# Designing a nanobody against a Champsocephalus pyrin domain-containing protein

The target is a pyrin domain-containing protein from Champsocephalus.

Target sequence: MVDKLLLGTLEDLDKGDFGTFKGFLSQENLDGVKPIAVSKLEDASRGQTVTRMTRSYGGEMAVEVAVKILKEMSNMKAAEKLTKKYAGAVDVS

Starting nanobody, numbered sequentially along the chain: QVQLVESGGALVQPGGSLRLSCAASGFTYMIYALRWYRQAPGKEREWVAGMRIILGKISYEDSVKGRFTISRDDARNTVYLQMNSLKPEDTAVYYCNVRSLREYWGQGTQVTVSS

Predicted structure:
Amino acid sequence: MVDKLLLGTLEDLDKGDFGTFKGFLSQENLDGVKPIAVSKLEDASRGQTVTRMTRSYGGEMAVEVAVKILKEMSNMKAAEKLTKKYAGAVDVS
Amino acid sequence: QVQLVESGGALVQPGGSLRLSCAASGFTYMIYALRWYRQAPGKEREWVAGMRIILGKISYEDSVKGRFTISRDDARNTVYLQMNSLKPEDTAVYYCNVRSLREYWGQGTQVTVSS
């Protein structure tokens, strides 16, 4: 499930990186990504953040956004891990 | 204004090749999936090929595997379907499908494979 994949990804981030991830979700400077209002993120847990992402983007796009943000954070290990897990779990049809 | 414009449909003999194009414009948010569908007269629209852009995953319907290739030109925001070894059963209207925050469809381009 997309929710479990995203939650696992955010749980692997330390507190500082999770804060940075949420920061990217709320900023309009990330090309092609619709920002999520700061008020919905500032005290959000990792699980709440996943829910808000899936509500804003839909499940499939939420994963694509997460990968893009992890790359913007230079966290290529997390980006590649999520990409591999998602690609193995998704039927493209 | 979001626009998807397919082109390249034609009449071709069996065994021939065609390249379909879908030019996408007017998108504010990222496109994450590109797909081709086709619909023959009296039949349901069927999925032909798909591409997940950031994830890099490409898939094909079994009957076109090895004959059709989906590809993308990032600089021109254009998706292609290269169709080789065309058969009469490939005759259909081909539709471009793009997923961003919403799903978008082109108007279609006619491919006819006939002697």
């Amino acid at each position: 499930m997309v929710d479990k994949l995203l939650l696992g990804t955010l749980e692997d981030l330390d507190k500082g990186d999770f804060g940075t991830f949420k920061g990217f979700l709320s900023q309009e400077n990330l090309d092609g990504v619709k920002p999520i209002a700061v008020s919905k993120l500032e005290d959000a847990s990792r699980g709440q953040t996943v829910t808000r992402m899936t509500r804003s983007y839909g499940g499939e796009m939420a994963v694509e956004v997460a990968v893009k943000i992890l790359k913007e954070m230079s966290n290529m290990k997390a980006a590649e891990k999520l990409t591999k897990k998602y690609a193995g779990a998704v039927d493209v049809s | 204004q979001v626009q998807l414009v397919e082109s390249g449909g034609a009449l071709v003999q069996p065994g021939g090749s065609l390249r379909l194009s879908c030019a996408a414009s007017g998108f504010t948010y990222m496109i994450y999936a590109l797909r081709w569908y086709r619909q023959a007269p009296g039949k349901e629209r069927e999925w032909v090929a798909g591409m997940r852009i950031i994830l890099g995953k490409i898939s094909y319907e079994d009957s076109v595997k090895g004959r059709f290739t989906i590809s993308r030109d990032d600089a021109r925001n254009t998706v292609y379907l290269q169709m080789n070894s065309l058969k009469p059963e490939d005759t259909a209207v081909y539709y471009c499908n793009v997923r961003s925050l919403r799903e978008y469809w082109g108007q279609g381009t006619q491919v006819t494979v006939s002697s």

All structures and binding outcomes here are computed rather than measured.

## p.Lys57Thr and p.Ser100Arg

Is a candidate with p.Lys57Thr in CDR2 and p.Ser100Arg in CDR3 predicted to bind less well than the starting nanobody? Yes, less well. Neither design has a reliable modelled pose, so contacts cannot explain the difference. The starting sequence stays.

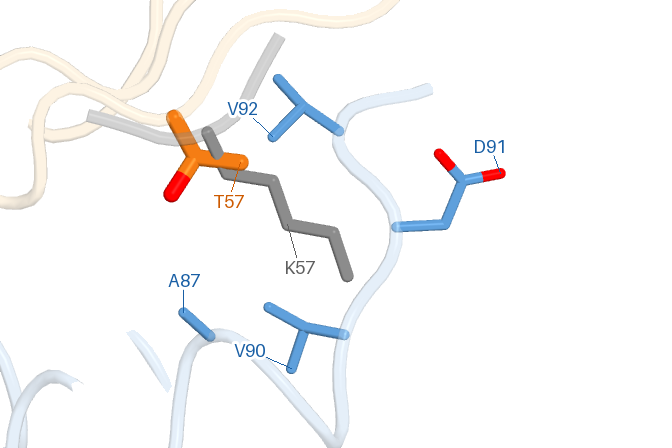
Binder p.Lys57Thr, old side chain gray and new orange, with target Ala87, Val90, Asp91 and Val92 in blue. Throughout, dashed lines are the polar contacts of just the one model drawn; the discussion ignores those that don't recur across predictions.

## p.Ser59Gly

Which way does predicted affinity move with p.Ser59Gly in CDR2? Upward, making this the best design so far. The nanobody now adopts a credible pose, although Gly59 only grazes target Val92. Removing the side chain may make room or relax the backbone.

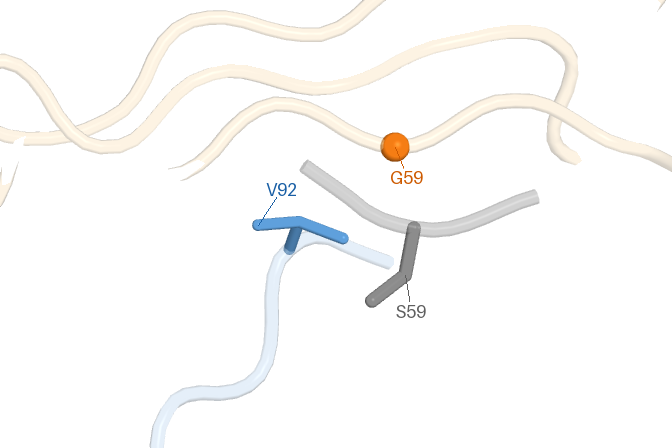
Binder p.Ser59Gly beside target Val92.

## p.Leu55Arg and p.Leu101Gly

Do p.Leu55Arg in CDR2 and p.Leu101Gly in CDR3 make a stronger predicted binder or a weaker one? A far weaker one. Leu55 packed against target Glu64, Thr83, Tyr86 and Val90, and Leu101 against target Tyr57 and Met61. Now no dependable pose emerges. Adding charge to one largely nonpolar patch or stripping the other could be responsible.

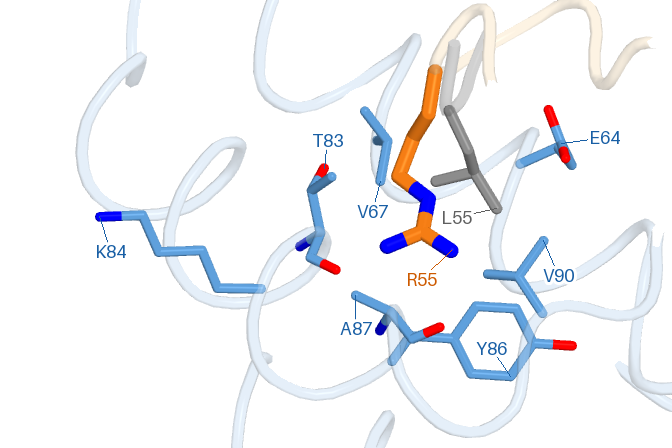
Binder p.Leu55Arg, overlaid on the earlier pose, with target Glu64, Thr83, Tyr86 and Val90.

## p.Met30Tyr

What would you expect from p.Met30Tyr in CDR1? Expect much weaker binding. Met30 nestled among target Gly32, Met61, Glu64 and Val65, with a backbone hydrogen bond to that glycine. With tyrosine the pose becomes uncertain, perhaps because its hydroxyl is costly to bury there.

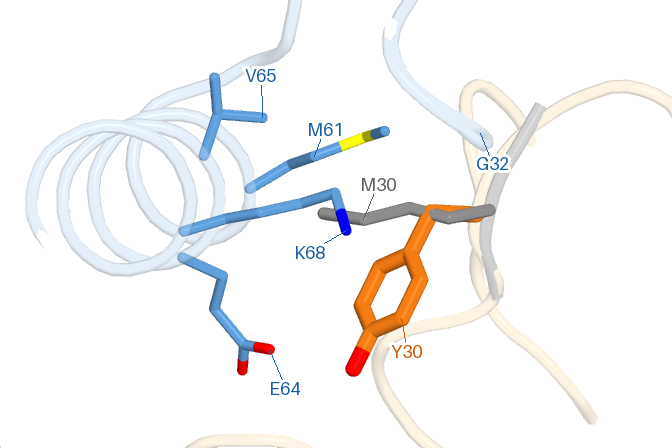
Binder p.Met30Tyr with target Gly32, Met61, Glu64 and Val65.

## p.Ser100Glu

True or false: p.Ser100Glu in CDR3 would outperform the best design so far? False, it is predicted to fall far short. Ser100 only brushed target Met61, yet the candidate cannot be placed reliably. A longer, negative side chain may crowd the interface or repel target Glu64.

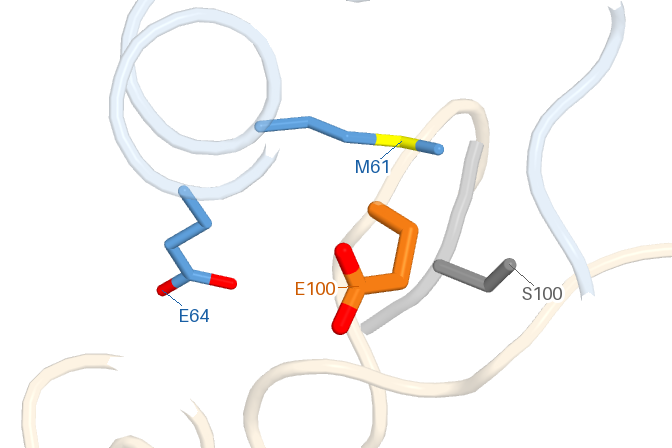
Binder p.Ser100Glu with target Met61 and Glu64.

## p.Ile54Leu and p.Ser100Ala

Would you keep p.Ile54Leu in CDR2 with p.Ser100Ala in CDR3? Drop them; predicted binding suffers badly. Ile54 lay against target Glu64 and Val67, its backbone hydrogen-bonded to the glutamate, while Ser100 made little contact. The pose is now unresolved. Isoleucine's branching near the backbone may matter, as may serine's hydroxyl.

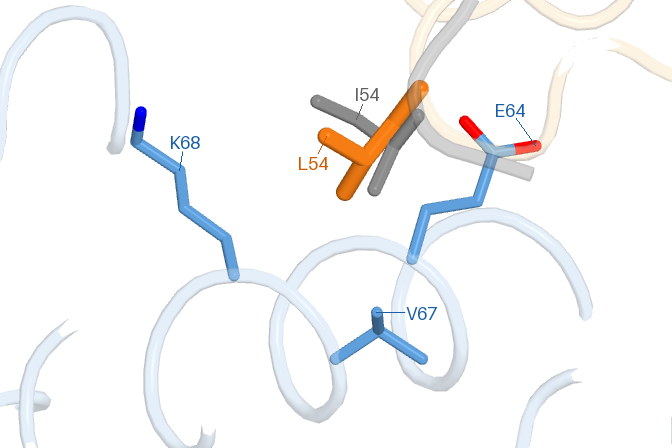
Binder p.Ile54Leu with target Glu64, Val67 and Lys68.

## p.Gly50Tyr and p.Gly59Arg

Do p.Gly50Tyr and p.Gly59Arg, both in CDR2, weaken predicted binding? Yes, greatly. Both glycines skimmed target Val92, and the candidate has no convincing pose. There may be too little room for one or both bulky replacements.

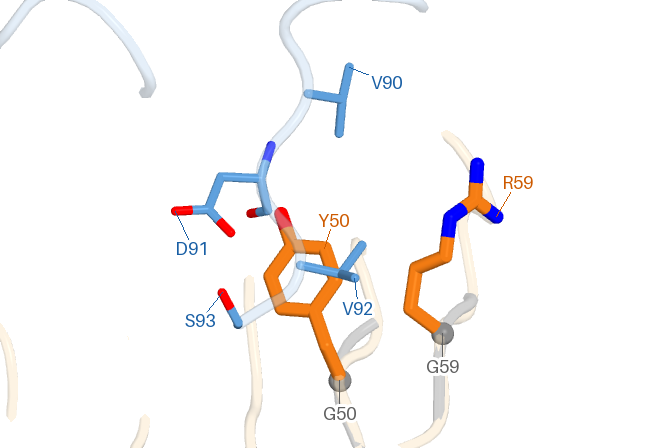
Binder p.Gly50Tyr and p.Gly59Arg, overlaid on the earlier pose, with target Val90 through Ser93.

## p.Tyr29Leu and p.Arg99Ile

Where does computed affinity go with p.Tyr29Leu in CDR1 and p.Arg99Ile in CDR3? Sharply downward. Tyr29 rested on the target's Gly32–Lys34 loop, and Arg99 formed a salt bridge with target Glu60. No clear pose remains. Leucine lacks the broad ring and isoleucine the charge, so either could be at fault.

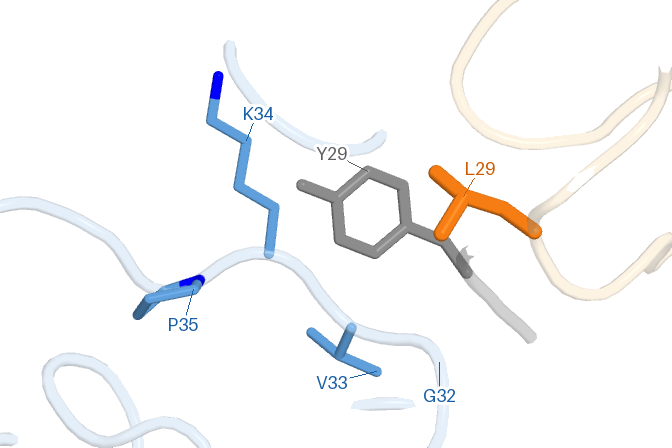
Binder p.Tyr29Leu with target Gly32, Val33 and Lys34.

## p.Met30Phe and p.Ile54Val

Is a candidate with p.Met30Phe in CDR1 and p.Ile54Val in CDR2 a stronger binder or a weaker one? Stronger, by prediction, and both substitutions carry forward. Phe30 retains methionine's contacts and adds target Val33 and Lys68. Val54 preserves isoleucine's contacts and also reaches target Lys68.

Phenylalanine offers a ring without tyrosine's hydroxyl, and valine keeps the early branching that leucine lacks. Both readings fit the earlier losses, but neither substitution can be credited alone.

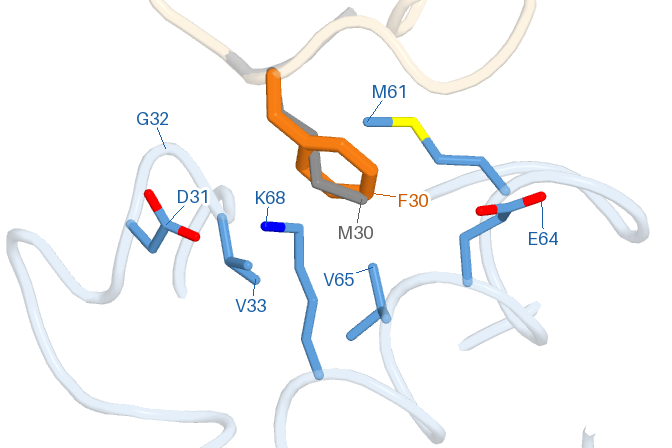
Binder p.Met30Phe with target Gly32, Val33, Met61, Val65 and Lys68.

## p.Arg35Lys and p.Leu55Pro

What should we expect from p.Arg35Lys in CDR1 and p.Leu55Pro in CDR2? Expect far weaker binding. Arg35 hydrogen-bonded to the backbone of target Ser93, and Leu55 leaned on target Glu64, Thr83 and Tyr86. The placement becomes unreliable, possibly because lysine has less reach or proline distorts the loop.

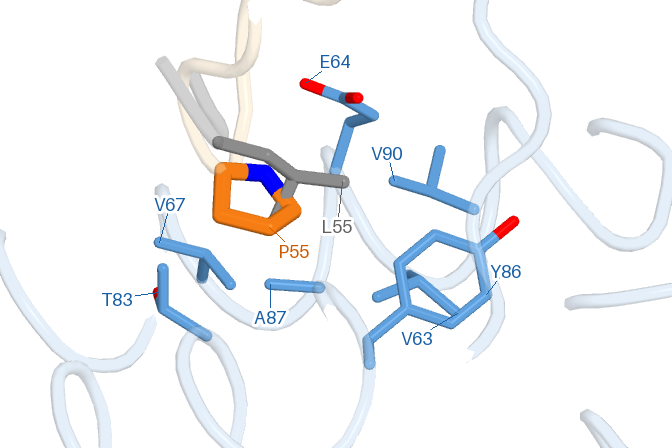
Binder p.Leu55Pro, overlaid on the earlier pose, with target Glu64, Thr83 and Tyr86.

## p.Phe30Gln and p.Leu101Ile

True or false: p.Phe30Gln in CDR1 with p.Leu101Ile in CDR3 improves predicted binding? False, it falls steeply. Phe30 sat between the target's Gly32 loop and Met61 helix, while Leu101 met target Lys34, Tyr57 and Met61. No trustworthy pose survives. Glutamine may be too polar, though the changed branching at 101 could also hurt.

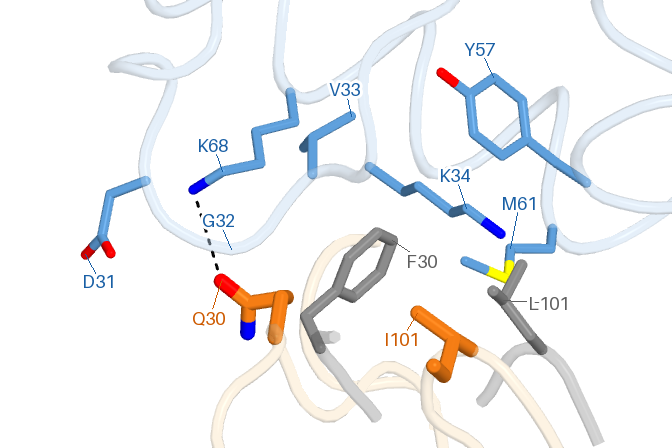
Binder p.Phe30Gln and p.Leu101Ile with target Gly32, Lys34, Tyr57 and Met61.

## p.Arg99His

Would you keep or drop p.Arg99His in CDR3? Drop it; predicted binding is far worse. Arg99 paired with target Glu60, whereas this candidate finds no settled pose. Histidine is shorter and mostly neutral, suggesting that reach and charge matter here, which also fits the isoleucine result.

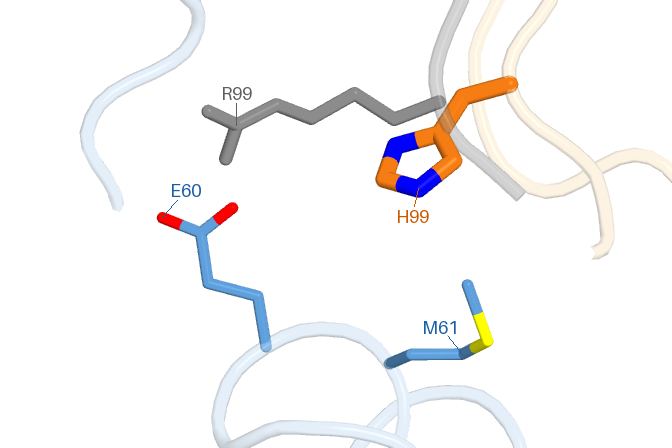
Binder p.Arg99His with target Glu60 and Met61.

## p.Arg52Asn and p.Ser100Tyr

Does a candidate with p.Arg52Asn in CDR2 and p.Ser100Tyr in CDR3 bind less well? Yes, much less well, as modelled. Arg52 engaged the target through a salt bridge to Glu64, a hydrogen bond to Glu60's backbone and contact with Val90. The pose is now doubtful. Losing those interactions may matter, or tyrosine may crowd target Met61, which serine scarcely reached.

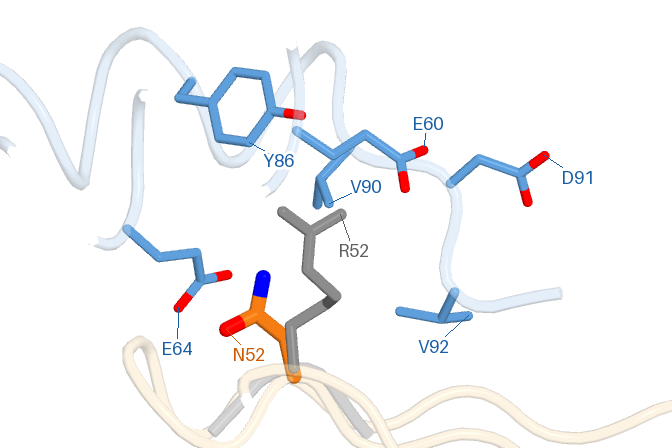
Binder p.Arg52Asn, overlaid on the earlier pose, with target Glu60, Glu64 and Val90.

## p.Arg52Leu and p.Leu55Val

Which direction does predicted affinity take with p.Arg52Leu and p.Leu55Val in CDR2? Upward, and both join the best design so far. Leu52 gives up arginine's polar bonds and sits against target Val90 and Val92. Val55 keeps target Glu64 and Tyr86, trades Thr83 for Ala87, and gains a backbone hydrogen bond to the glutamate.

Elsewhere, binder Trp47 loses its hydrogen bond to target Val92, and binder Lys57 its packing against target Val90. A better nonpolar fit may outweigh these losses, though the two substitutions' contributions cannot be separated.

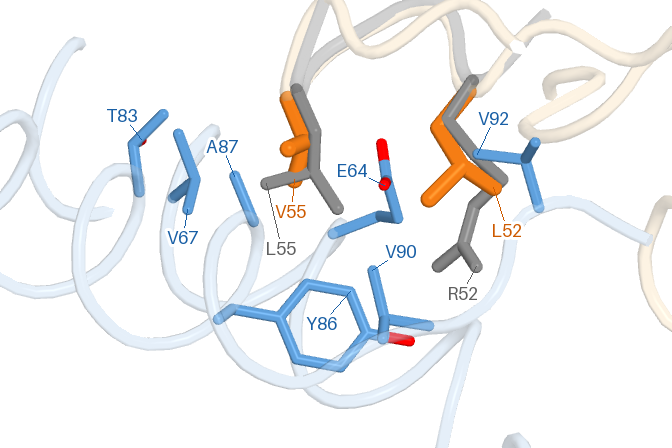
Binder p.Arg52Leu and p.Leu55Val with target Glu64, Tyr86, Ala87, Val90 and Val92.

## p.Leu34Met and p.Ile58Thr

Do p.Leu34Met in CDR1 and p.Ile58Thr in CDR2 give a stronger binder or a weaker one? Neither; predicted binding is about equal, and they are not adopted. Before and after, binder position 34 has no lasting target contact and position 58 only grazes target Val92, which probably explains the tie.

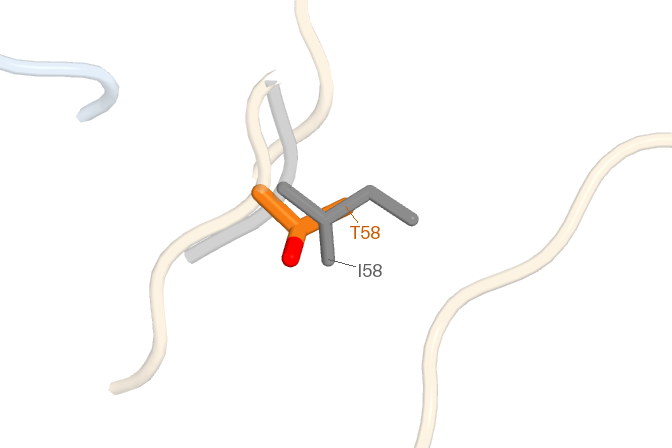
Binder p.Ile58Thr, with no target residue near enough to draw.

## p.Ala33Leu and p.Arg102Ser

What would you expect from p.Ala33Leu in CDR1 and p.Arg102Ser in CDR3? Expect roughly unchanged binding, so neither carries forward. Neither original residue consistently met the target, and only Leu33 gains a glancing contact, with target Val92. Binder Arg35 loses a hydrogen bond to that valine's backbone, and binder Arg99 its salt bridge to target Glu60. That bridge alone may therefore not explain arginine's value.

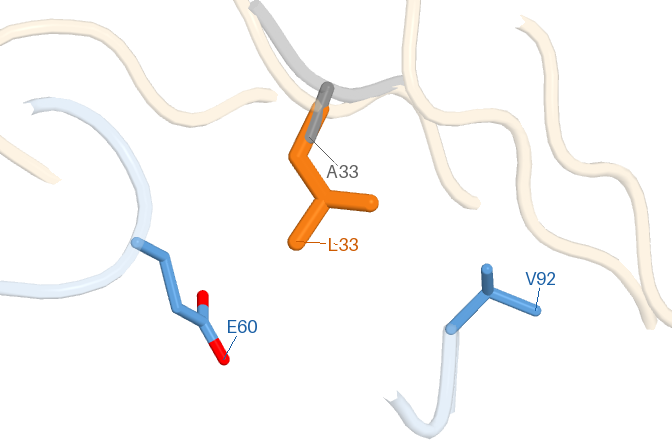
Binder p.Ala33Leu with target Glu60 and Val92.

## p.Tyr32Gln and p.Gly50Tyr

True or false: p.Tyr32Gln in CDR1 with p.Gly50Tyr in CDR2 would beat the best design so far? False, it is predicted to do far worse. Tyr32 hydrogen-bonded to target Glu60 and covered target Met61 and Glu64, while Gly50 brushed target Val92. The candidate has no well-defined pose, perhaps from losing one ring or forcing in the other.

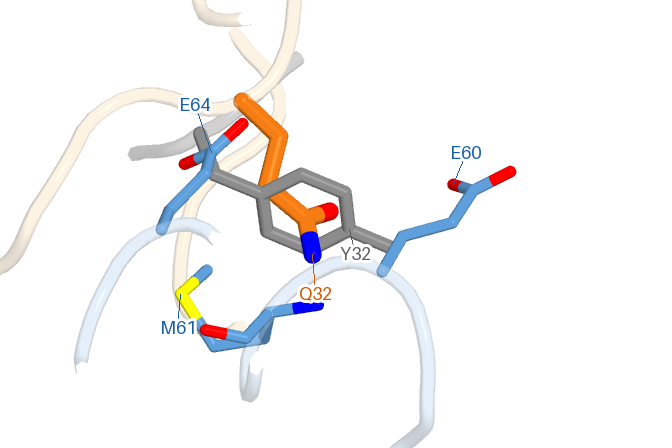
Binder p.Tyr32Gln with target Glu60, Met61 and Glu64.

## What this target wants from a binder

The overall best design carries p.Met30Phe, p.Arg52Leu, p.Ile54Val, p.Leu55Val and p.Ser59Gly. It is predicted to bind far better than the start, with moderate confidence in its interface.

Final sequence: QVQLVESGGALVQPGGSLRLSCAASGFTYFIYALRWYRQAPGKEREWVAGMLIVVGKIGYEDSVKGRFTISRDDARNTVYLQMNSLKPEDTAVYYCNVRSLREYWGQGTQVTVSS

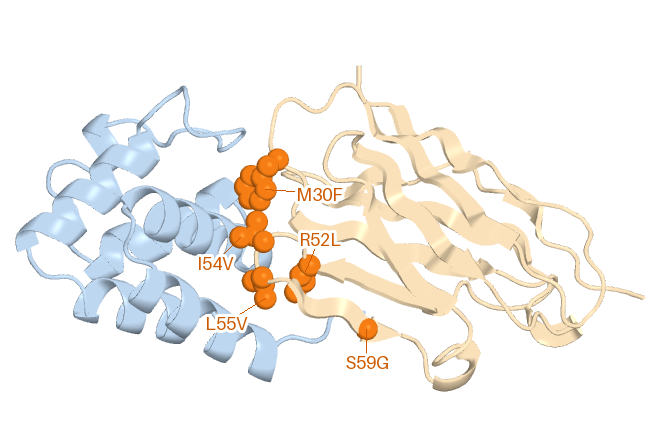
The final complex, target pale blue and binder pale orange, with side chains that differ from the start as orange spheres.

The predictions favor aromatic residues in CDR1. Binder Tyr29 covers the target's Gly32–Lys34 loop, binder Tyr32 meets the helix around target Glu60, and binder Phe30 spans both. In CDR2 they favor aliphatic side chains: Leu52 against target Val90 and Val92, and compact Val54 and Val55, whose backbones bond to target Glu64. In CDR3 they favor long, positive Arg99 opposite target Glu60, and nonpolar Leu101 against target Tyr57 and Met61. Binder Arg35 and Lys57 hydrogen-bond to the backbone near the target's C-terminus, where framework Trp47 adds packing.

The clearest things to avoid in the binder, each tested alone, are tyrosine at 30, histidine at 99 and glutamate at 100. Paired substitutions argue more tentatively against glutamine at 30, leucine at 54, arginine or proline at 55, bulk at 50 and 59, and replacing Ser100 or Leu101.